# Mutations in a nanobody modelled against a DUF4376 protein

A single phenylalanine, set on a strand beside a largely nonpolar helical face, distinguished the site examined on the DUF4376 domain-containing protein from Methyloversatilis. The binder was a nanobody (VHH), numbered sequentially along its chain rather than by an antibody scheme. All structures and binding outcomes were computed, not measured.

Target sequence: MGILYSAETGGFYLTRVHGDSIPQDAVNITADEHVSLLSGMSSGLRIVPGDGGVPLLQSPDEASIDELRGRKMLEIEQARDAAIVGGFDFNGTRFDSDAKSIQRINGAVTLSLLNPAFETDWITFDNSLVTLNATQLAGLGVAAGLHEKAQIFRARQLKDQALAATTREQLAAITW

Starting binder: EVQLVESGGGLVQAGGSLRLSCVASGISYDSLAMAWYRQPPGNERDWVATIVLDITFYADSVKGRFTVSRDNAKNTLYLQMNSLEPEDTATYYCWDNILRIWGQGTLVTVSS

The predicted pose of the binder on its target:
């Protein structure tokens, strides 16, 4: 029983079944090789052509460098977005940085610019209560802006590294 | 890689002064939001002072006695500590709010 593998089609063929339909690039394999390849596929590996068109088992971790670059770019963007809304530190306390919280900070800063005696209570990241005066609100607003800017620029820097990378090792080394 | 290195700690008598420094080692570095913390023996780290751009903030326990400042040309954060009290005894740490990194700390001991 003749079993063949075609690198061009990725398919297996039988001499007595497929006859003239067998691609001309196909190479003979043994029945034991065929069983081993199918067993590898069922355990999560993929079949790829090797030297001379001989089928080999490959780990899914062998994605192309372009695929890996695309995955890295998305990871960086997701980490950036998570960091932006993940809170920030100011004066020994952590503050929320979700969009509604930033709107409240900006509104309070506006009030504090119009009234130097303005004070307000604030609920922090961990649900504690603090009182903030106008100067503290100004500092909080600046800290919030610097936090967002830092995440955006960190992401830009890492994405530039990912775009410049020419090896899988270089891509893998880029971390948030 | 940026590292923060504190210096200037030591033994001083009550009423004395010390000036702590925190130098960012490595390439030029433009952190605009930094802070000092301290950890008294057997206690947790407490916030001491913050500088955000040119705006400074102080914990109530150190107001009027401590001054935080920055020299951007030297990438150095300072803490001038005057009228020191035994309660100021602690390891003092520099903190970068943006990079979220700590220095290794410098011990200040204030004797009565």
């Amino acid at each position: 029983m003749g079993i063949l593998y075609s690198a061009e089609t990725g398919g297996f063929y039988l001499t007595r079944v497929h006859g003239d339909s067998i691609p001309q690039d196909a190479v003979n394999i043994t029945a034991d090789e065929h069983v081993s390849l199918l067993s590898g596929m069922s355990s999560g590996l993929r079949i790829v052509p090797g030297d001379g068109g001989v089928p080999l088992l490959q780990s899914p971790d062998e994605a192309s460098i372009d695929e890996l670059r695309g995955r890295k770019m998305l990871e960086i963007e997701q980490a950036r977005d998570a960091a932006i809304v993940g809170g920030f530190d100011f004066n020994g306390t952590r503050f929320d940085s979700d969009a509604k919280s930033i709107q409240r900070i900006n509104g309070a800063v506006t009030l504090s610019l119009l009234n130097p005696a303005f004070e307000t209570d604030w609920i922090t990241f961990d649900n504690s209560l603090v009182t903030l005066n106008a100067t503290q609100l100004a500092g909080l607003g600046v800290a919030a802006g610097l936090h967002e800017k830092a995440q955006i620029f960190r992401a830009r820097q890492l994405k530039d590294q990912a775009l410049a990378a020419t090896t899988r090792e270089q891509l893998a080394a880029i971390t948030w | 890689e940026v590292q923060l290195v504190e210096s200037g700690g030591g033994l001083v008598q009550a009423g004395g002064s010390l000036r702590l420094s925190c130098v960012a080692s490595g390439i030029s570095y433009d952190s605009l939001a930094m802070a000092w913390y301290r950890q008294p023996p057997g206690n947790e780290r407490d916030w001491v002072a913050t500088i955000v751009l040119d705006i400074t903030f102080y914990a109530d326990s150190v107001k009027g006695r401590f001054t935080v400042s920055r020299d951007n040309a030297k990438n150095t954060l300072y803490l001038q500590m005057n009228s020191l009290e035994p309660e100021d005894t602690a390891t003092y740490y520099c903190w970068d709010n943006i990079l979220r990194i700590w220095g290794q700390g410098t011990l200040v001991t204030v004797s009565s």

In the starting complex, the binder's CDR2 spanned strand and helix. Its Phe57 lay against target Phe90, Asn91, Thr135, Gln136 and Gly139, its Val52 and Leu53 met target Val142, and its Thr50 hydrogen-bonded to target Asn91. Framework residues Tyr37 and Trp47 covered the target loop at Gly92. Leu32 of CDR1 and Ile98 of CDR3 shared target Leu146, while Arg100 of CDR3 formed a salt bridge with target Asp89. Each variant was made from the best binder so far, called the template, and compared with it.

(1) After F57L, the binder was predicted to bind far more loosely. The ring of binder Phe57 had bridged target Phe90 and Asn91 on one side and helix residues Thr135, Gln136 and Gly139 on the other. With leucine, the binder could not be placed reliably. Leucine is also hydrophobic, so the loss suggested a need for the breadth and flatness of a ring. The starting design remained the template.

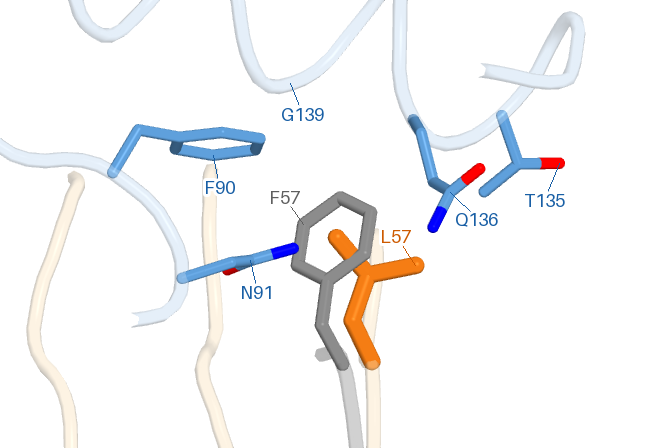
F57L, with the old side chain in gray, the new one in orange, and target Phe90, Asn91, Thr135, Gln136 and Gly139 in blue. The close-ups each come from a single predicted structure, whose polar contacts are dashed; the text counts only contacts that most of the models share.

(2) The computed binding call for V52F was a large loss. Binder Val52 had sat against target Phe90 and Val142, where strand and helix meet, and the variant gave no dependable complex. A phenyl ring was probably too bulky for a space that had held a small branched side chain. Valine was retained.

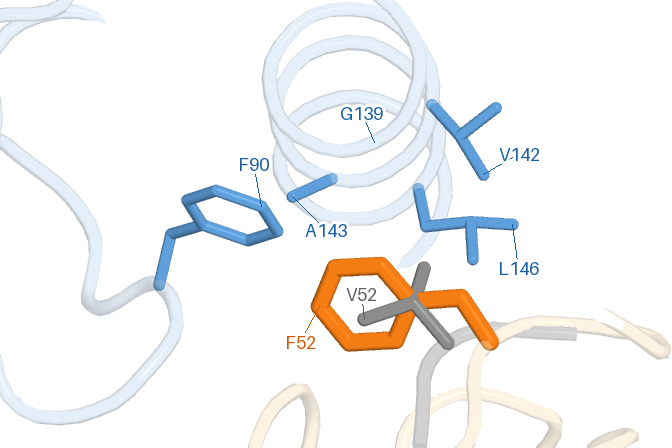
V52F beside target Phe90, Gly139, Val142, Ala143 and Leu146.

(3) V52I+N97P+L99A was annotated as affinity-enhancing in the prediction. Binder Ile52, one carbon larger than valine, kept target Val142 and exchanged Phe90 for Ala143, a nonpolar neighbour on the helix. In CDR3, Asn97 had only grazed target Asp89, Pro97 made no lasting contact, and position 99 made none before or after. A better fit on the helix or a change in CDR3 shape could have contributed, but no mutation could be credited separately. All three entered the template.

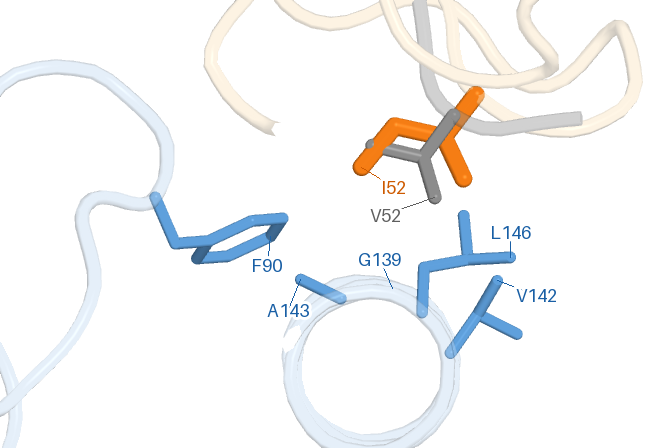
V52I with target Phe90, Gly139, Val142, Ala143 and Leu146.

(4) On evaluation, the I98L variant was predicted to bind more weakly than the template. Binder Ile98 had reached both Leu146 and Ala150, a turn apart on the target helix, whereas leucine reached only Leu146. Because the two side chains are isomers, the position of the branch probably mattered more than hydrophobicity. The mutation was dropped.

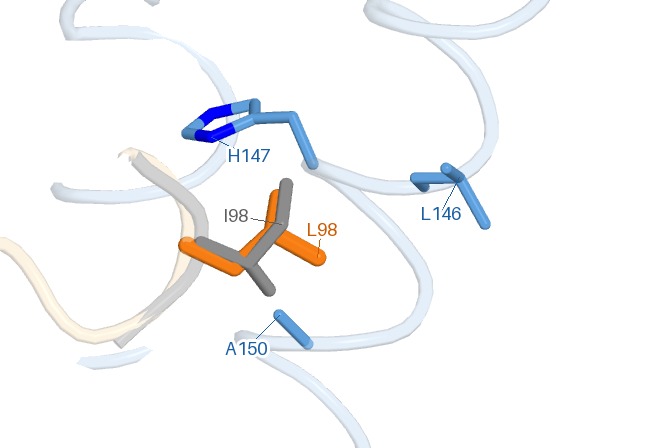
I98L near target Leu146, His147 and Ala150.

(5) For W95H, the model expected binding to rise. Binder Trp95, at the base of CDR3, had only brushed target Asp89, and the smaller, more polar histidine had no persistent partner on the target. The contacts did not explain the gain. His95 was carried forward.

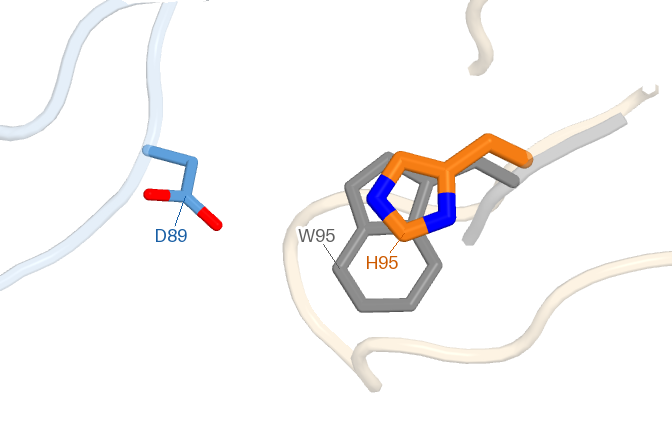
W95H and target Asp89.

(6) After F57A, much looser binding was predicted. Alanine left only a methyl group where the binder's ring had stretched from target Phe90 and Asn91 to the helix, and no reliable binding arrangement emerged. As with leucine, the likely cause was the loss of a broad packing surface. The template kept Phe57.

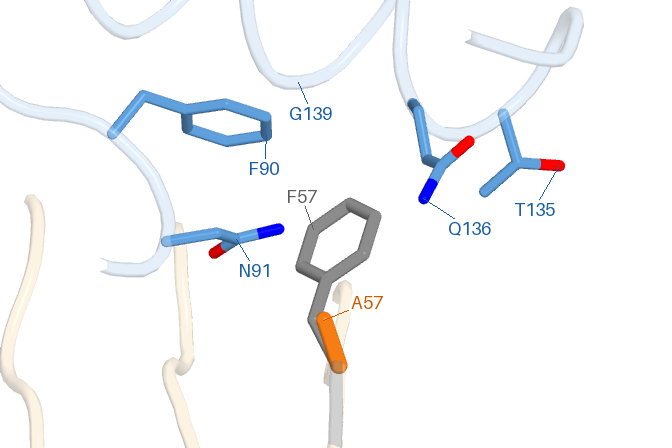
F57A, laid onto the template's pose, with target Phe90, Asn91, Thr135, Gln136 and Gly139.

(7) The modelled binding call for I98R was a loss. In the current template, binder Ile98 rested on target Leu146 alone, while arginine touched both Leu146 and Ala150. The wider reach brought no benefit, possibly because it placed a positive charge beside nonpolar side chains without a compensating salt bridge or hydrogen bond. Isoleucine stayed.

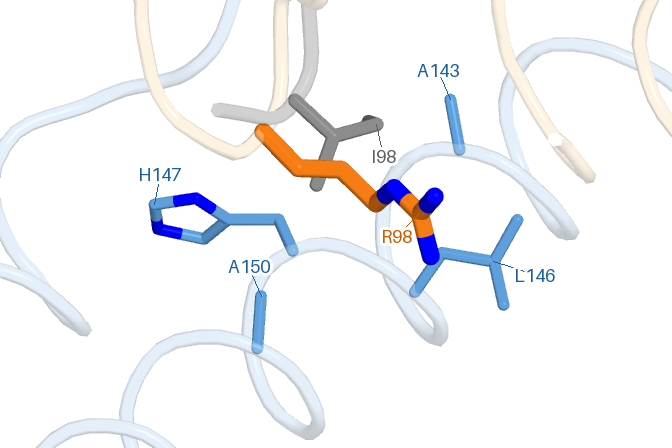
I98R alongside target Ala143, Leu146, His147 and Ala150.

(8) The computed annotation for S31L was affinity-neutral. Neither serine nor leucine at this CDR1 position engaged the target consistently, although the adjacent binder residue, Leu32, belonged to the interface. Added hydrophobic surface generally helps only when a partner buries it, and none appeared to do so here. The template was unchanged.

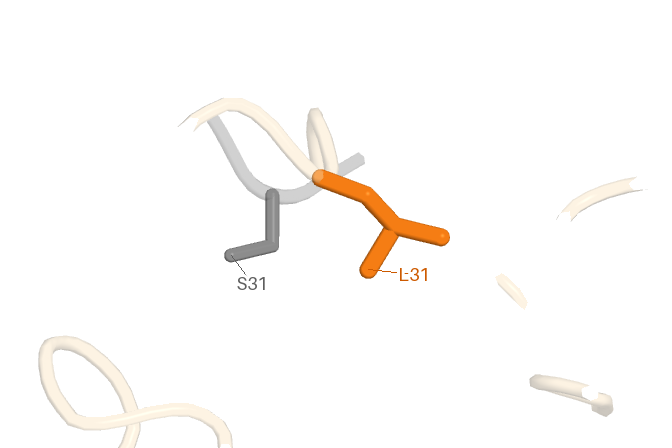
S31L, with no target residue close enough to be drawn.

(9) When evaluated, I52L+L53S+I98D was predicted to bind about as strongly as the template. Binder Ile52 had by now been touching target Val142, Ala143 and Leu146, and leucine added Phe90 and Gly139. Binder Ser53 gave up target Val142 and only skimmed Leu146. Binder Asp98 left target Leu146 to lie against His147 and Ala150, forming a hydrogen bond to His147 and a backbone hydrogen bond with Gln151. Elsewhere, binder Phe57 lost target Gln136, and binder Arg100 lost its salt bridge to target Asp89. These gains and losses may have cancelled, and the variant was not adopted.

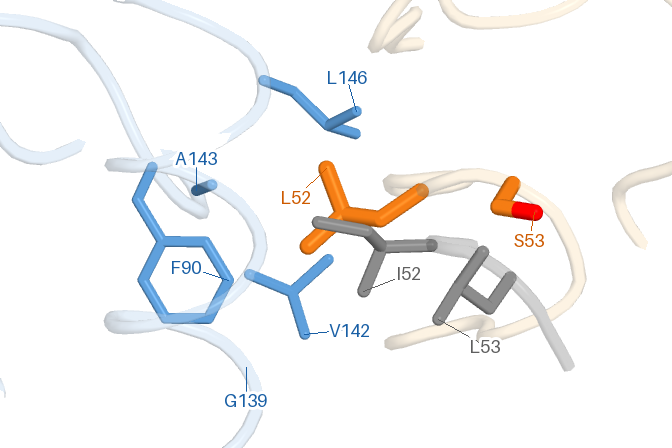
I52L+L53S with target Phe90, Gly139, Val142, Ala143 and Leu146.

(10) For L53G+I55S+R100N, the model expected binding to fall sharply. Binder Leu53 had covered target Val142, binder Ile55 had lightly touched target Thr135, and binder Arg100 had paired with target Asp89 despite the like charge of target Arg94 nearby. The variant could not be positioned with confidence. Removing nonpolar surface from CDR2 together with the salt bridge was a plausible cause, although the share of each mutation was unknown. None was kept.

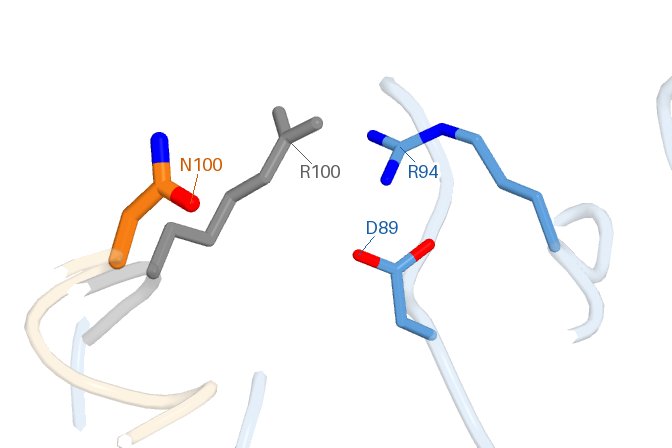
R100N, laid onto the template's pose, with target Asp89 and Arg94.

(11) After F57P, the binder was expected to hold the target far more loosely. The packing of binder Phe57 across the target's strand, loop and helix gave way to an uncertain placement. Proline removes the aromatic ring and also constrains the backbone, but the leucine and alanine results suggested that losing the ring was enough. The template stood.

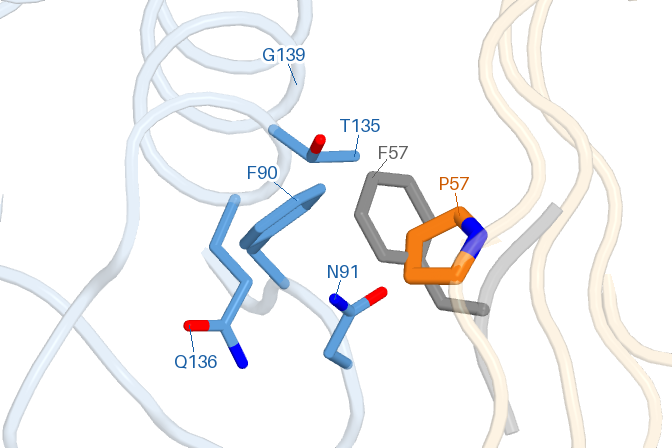
F57P among target Phe90, Asn91, Thr135, Gln136 and Gly139.

(12) The predicted binding call for L53E was a loss. Glutamate at binder position 53 still lay against target Val142, as leucine had, so no lost contact accounted for the result. A carboxylate is costly to withdraw from water and was probably a poorer neighbour for valine than a hydrocarbon. Leu53 was retained.

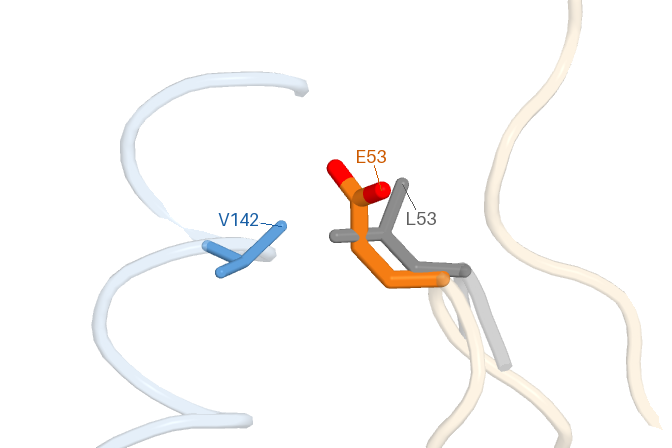
L53E next to target Val142.

(13) P97F was annotated as enhancing the predicted affinity. Binder Pro97 had made only glancing contact with target Asp89, whereas phenylalanine settled against both Asp89 and Phe90. The adjacent binder residue, Ile98, also gained target Ala143 and His147. The new ring appeared to give the target's phenylalanine another aromatic partner, and it may have seated CDR3 more closely on the helix. This variant became the template.

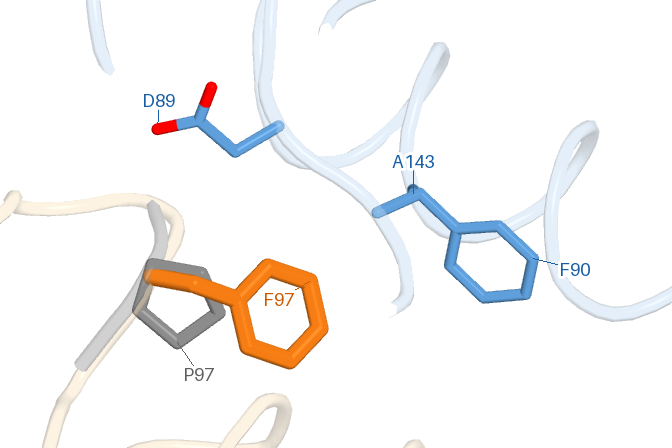
P97F with target Asp89, Phe90 and Ala143.

(14) On evaluation, the I52Y variant was predicted to bind far more weakly than the template. Binder Ile52 had fitted against target Val142, Ala143 and Leu146, and tyrosine left no trustworthy pose. Together with V52F, this suggested room for an aliphatic side chain but too little for an aromatic ring. The mutation was discarded.

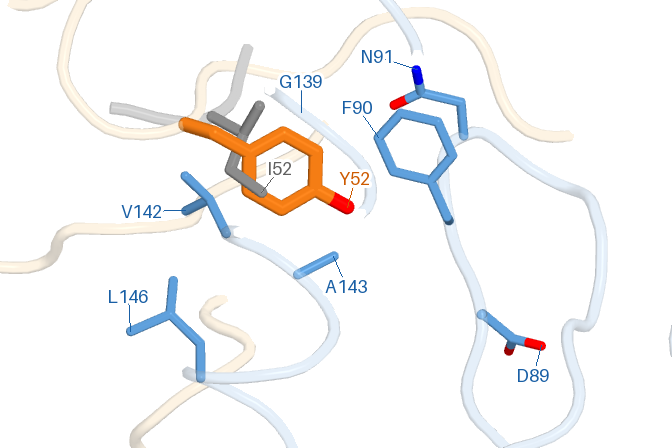
I52Y amid target Asp89, Phe90, Asn91, Gly139, Val142, Ala143 and Leu146.

(15) For F57L+F97P+R100Q, the model expected binding to fall. Binder Leu57 kept target Phe90, Thr135 and Gln136 but missed Asn91 and Gly139. Binder Pro97 and Gln100 had no stable contacts, which removed CDR3's packing on the strand and its salt bridge, and binder Ile98 lost target Ala143 and His147. A new hydrogen bond from binder Tyr37 to the backbone of target Gly92, and contact between binder Ile55 and target Ala138, evidently did not compensate. Unlike the first variant, this one retained a defined pose with Leu57, so the cost of that mutation may depend on the surrounding sequence. The template was kept.

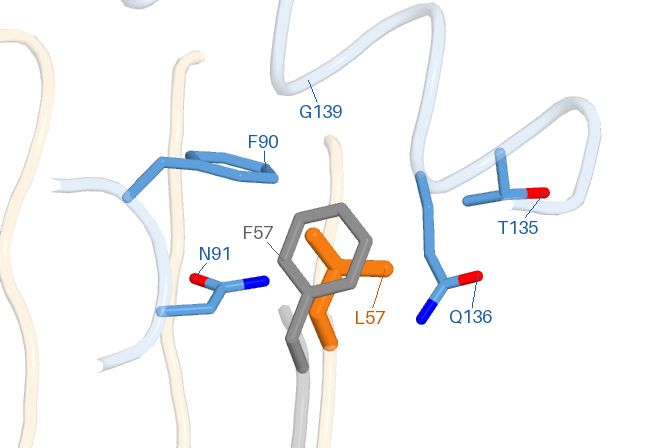
F57L beside target Phe90, Asn91, Thr135, Gln136 and Gly139.

(16) After F97I, the binder was predicted to bind more loosely. Binder Ile97 still met target Asp89 but no longer reached Phe90. Binder Ile52 picked up target Phe90 while losing Ala143 and Leu146, and binder Ile98 also lost Ala143. Hydrophobicity alone thus seemed insufficient at position 97, where the longer aromatic side chain may also have supported nearby packing on the helix. Phe97 remained.

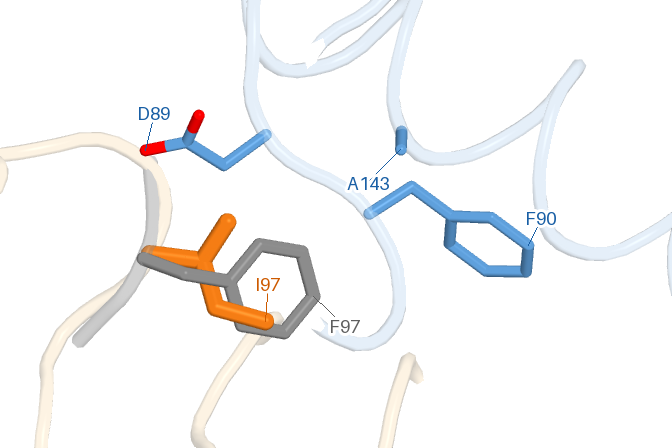
F97I near target Asp89, Phe90 and Ala143.

(17) The computed binding call for I52V+F97A+R100N was a large loss. Binder Val52 touched target Phe90 and Val142 but gave up Ala143 and Leu146. Binder Ala97 and Asn100 merely grazed target Asp89, without the former ring packing or salt bridge, and binder Ile98 lost target Ala143. Binder Tyr29 gained target Ala150, and binder Tyr37 hydrogen-bonded to the backbone of target Gly92. Shortening three interface side chains at once probably outweighed these additions, and the variant was not adopted.

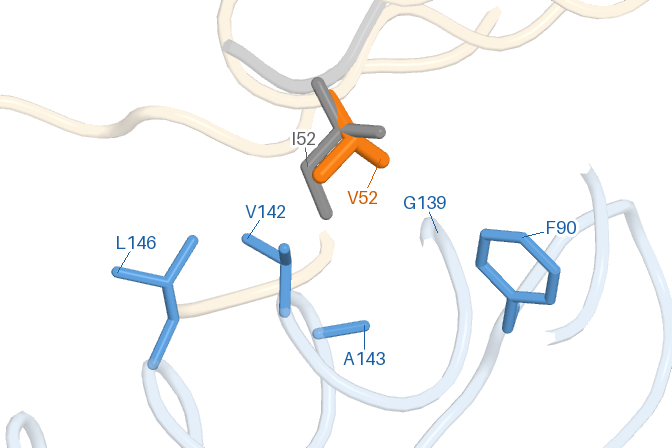
I52V with target Phe90, Gly139, Val142, Ala143 and Leu146.

The best design was variant 13, which differed from the start by V52I+W95H+N97F+L99A. It was predicted to bind far better than the starting nanobody, and its interface was modelled with confidence.

Final binder: EVQLVESGGGLVQAGGSLRLSCVASGISYDSLAMAWYRQPPGNERDWVATIILDITFYADSVKGRFTVSRDNAKNTLYLQMNSLEPEDTATYYCHDFIARIWGQGTLVTVSS

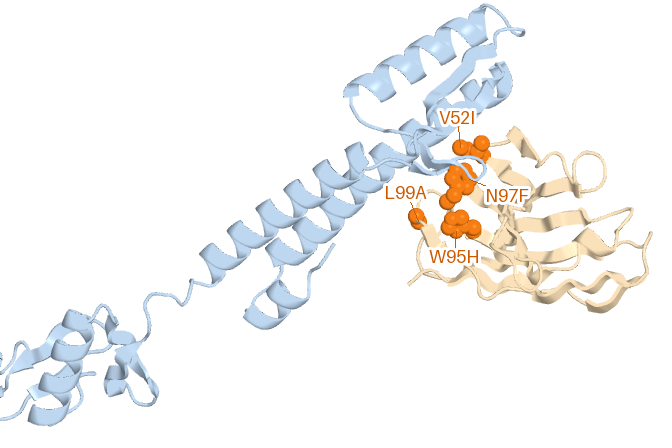
The whole final complex, with the target in pale blue, the binder in pale orange, and side chains that differ from the start as orange spheres.

Overall, the predictions favored two binder phenylalanines against target Phe90. Phe57 bridged to the helix, and single mutations to leucine, alanine or proline each caused a large predicted loss. Phe97 covered the strand and outperformed proline and isoleucine. Along the target helix from Val142 to Ala150, they favored medium-sized aliphatic side chains: Ile52, Leu53 and Ile98 of the binder. Ile52 arrived with other mutations, as did Ala99, so neither had a separately established benefit. A combination of Leu52, Ser53 and a hydrogen-bonding Asp98 was tolerated, and His95 was preferred to tryptophan for no evident reason.

The favored binder also retained Leu32 on target Leu146, Tyr37, Trp47 and Thr50 on the target's Asn91 and Gly92 loop, and the salt bridge from Arg100 to target Asp89. The first four were never mutated, and every variant lacking Arg100 fared worse but carried other mutations too. The changes to avoid, according to the predictions, were removing either binder ring, placing an aromatic residue at position 52, introducing glutamate at 53, and substituting leucine or arginine at 98.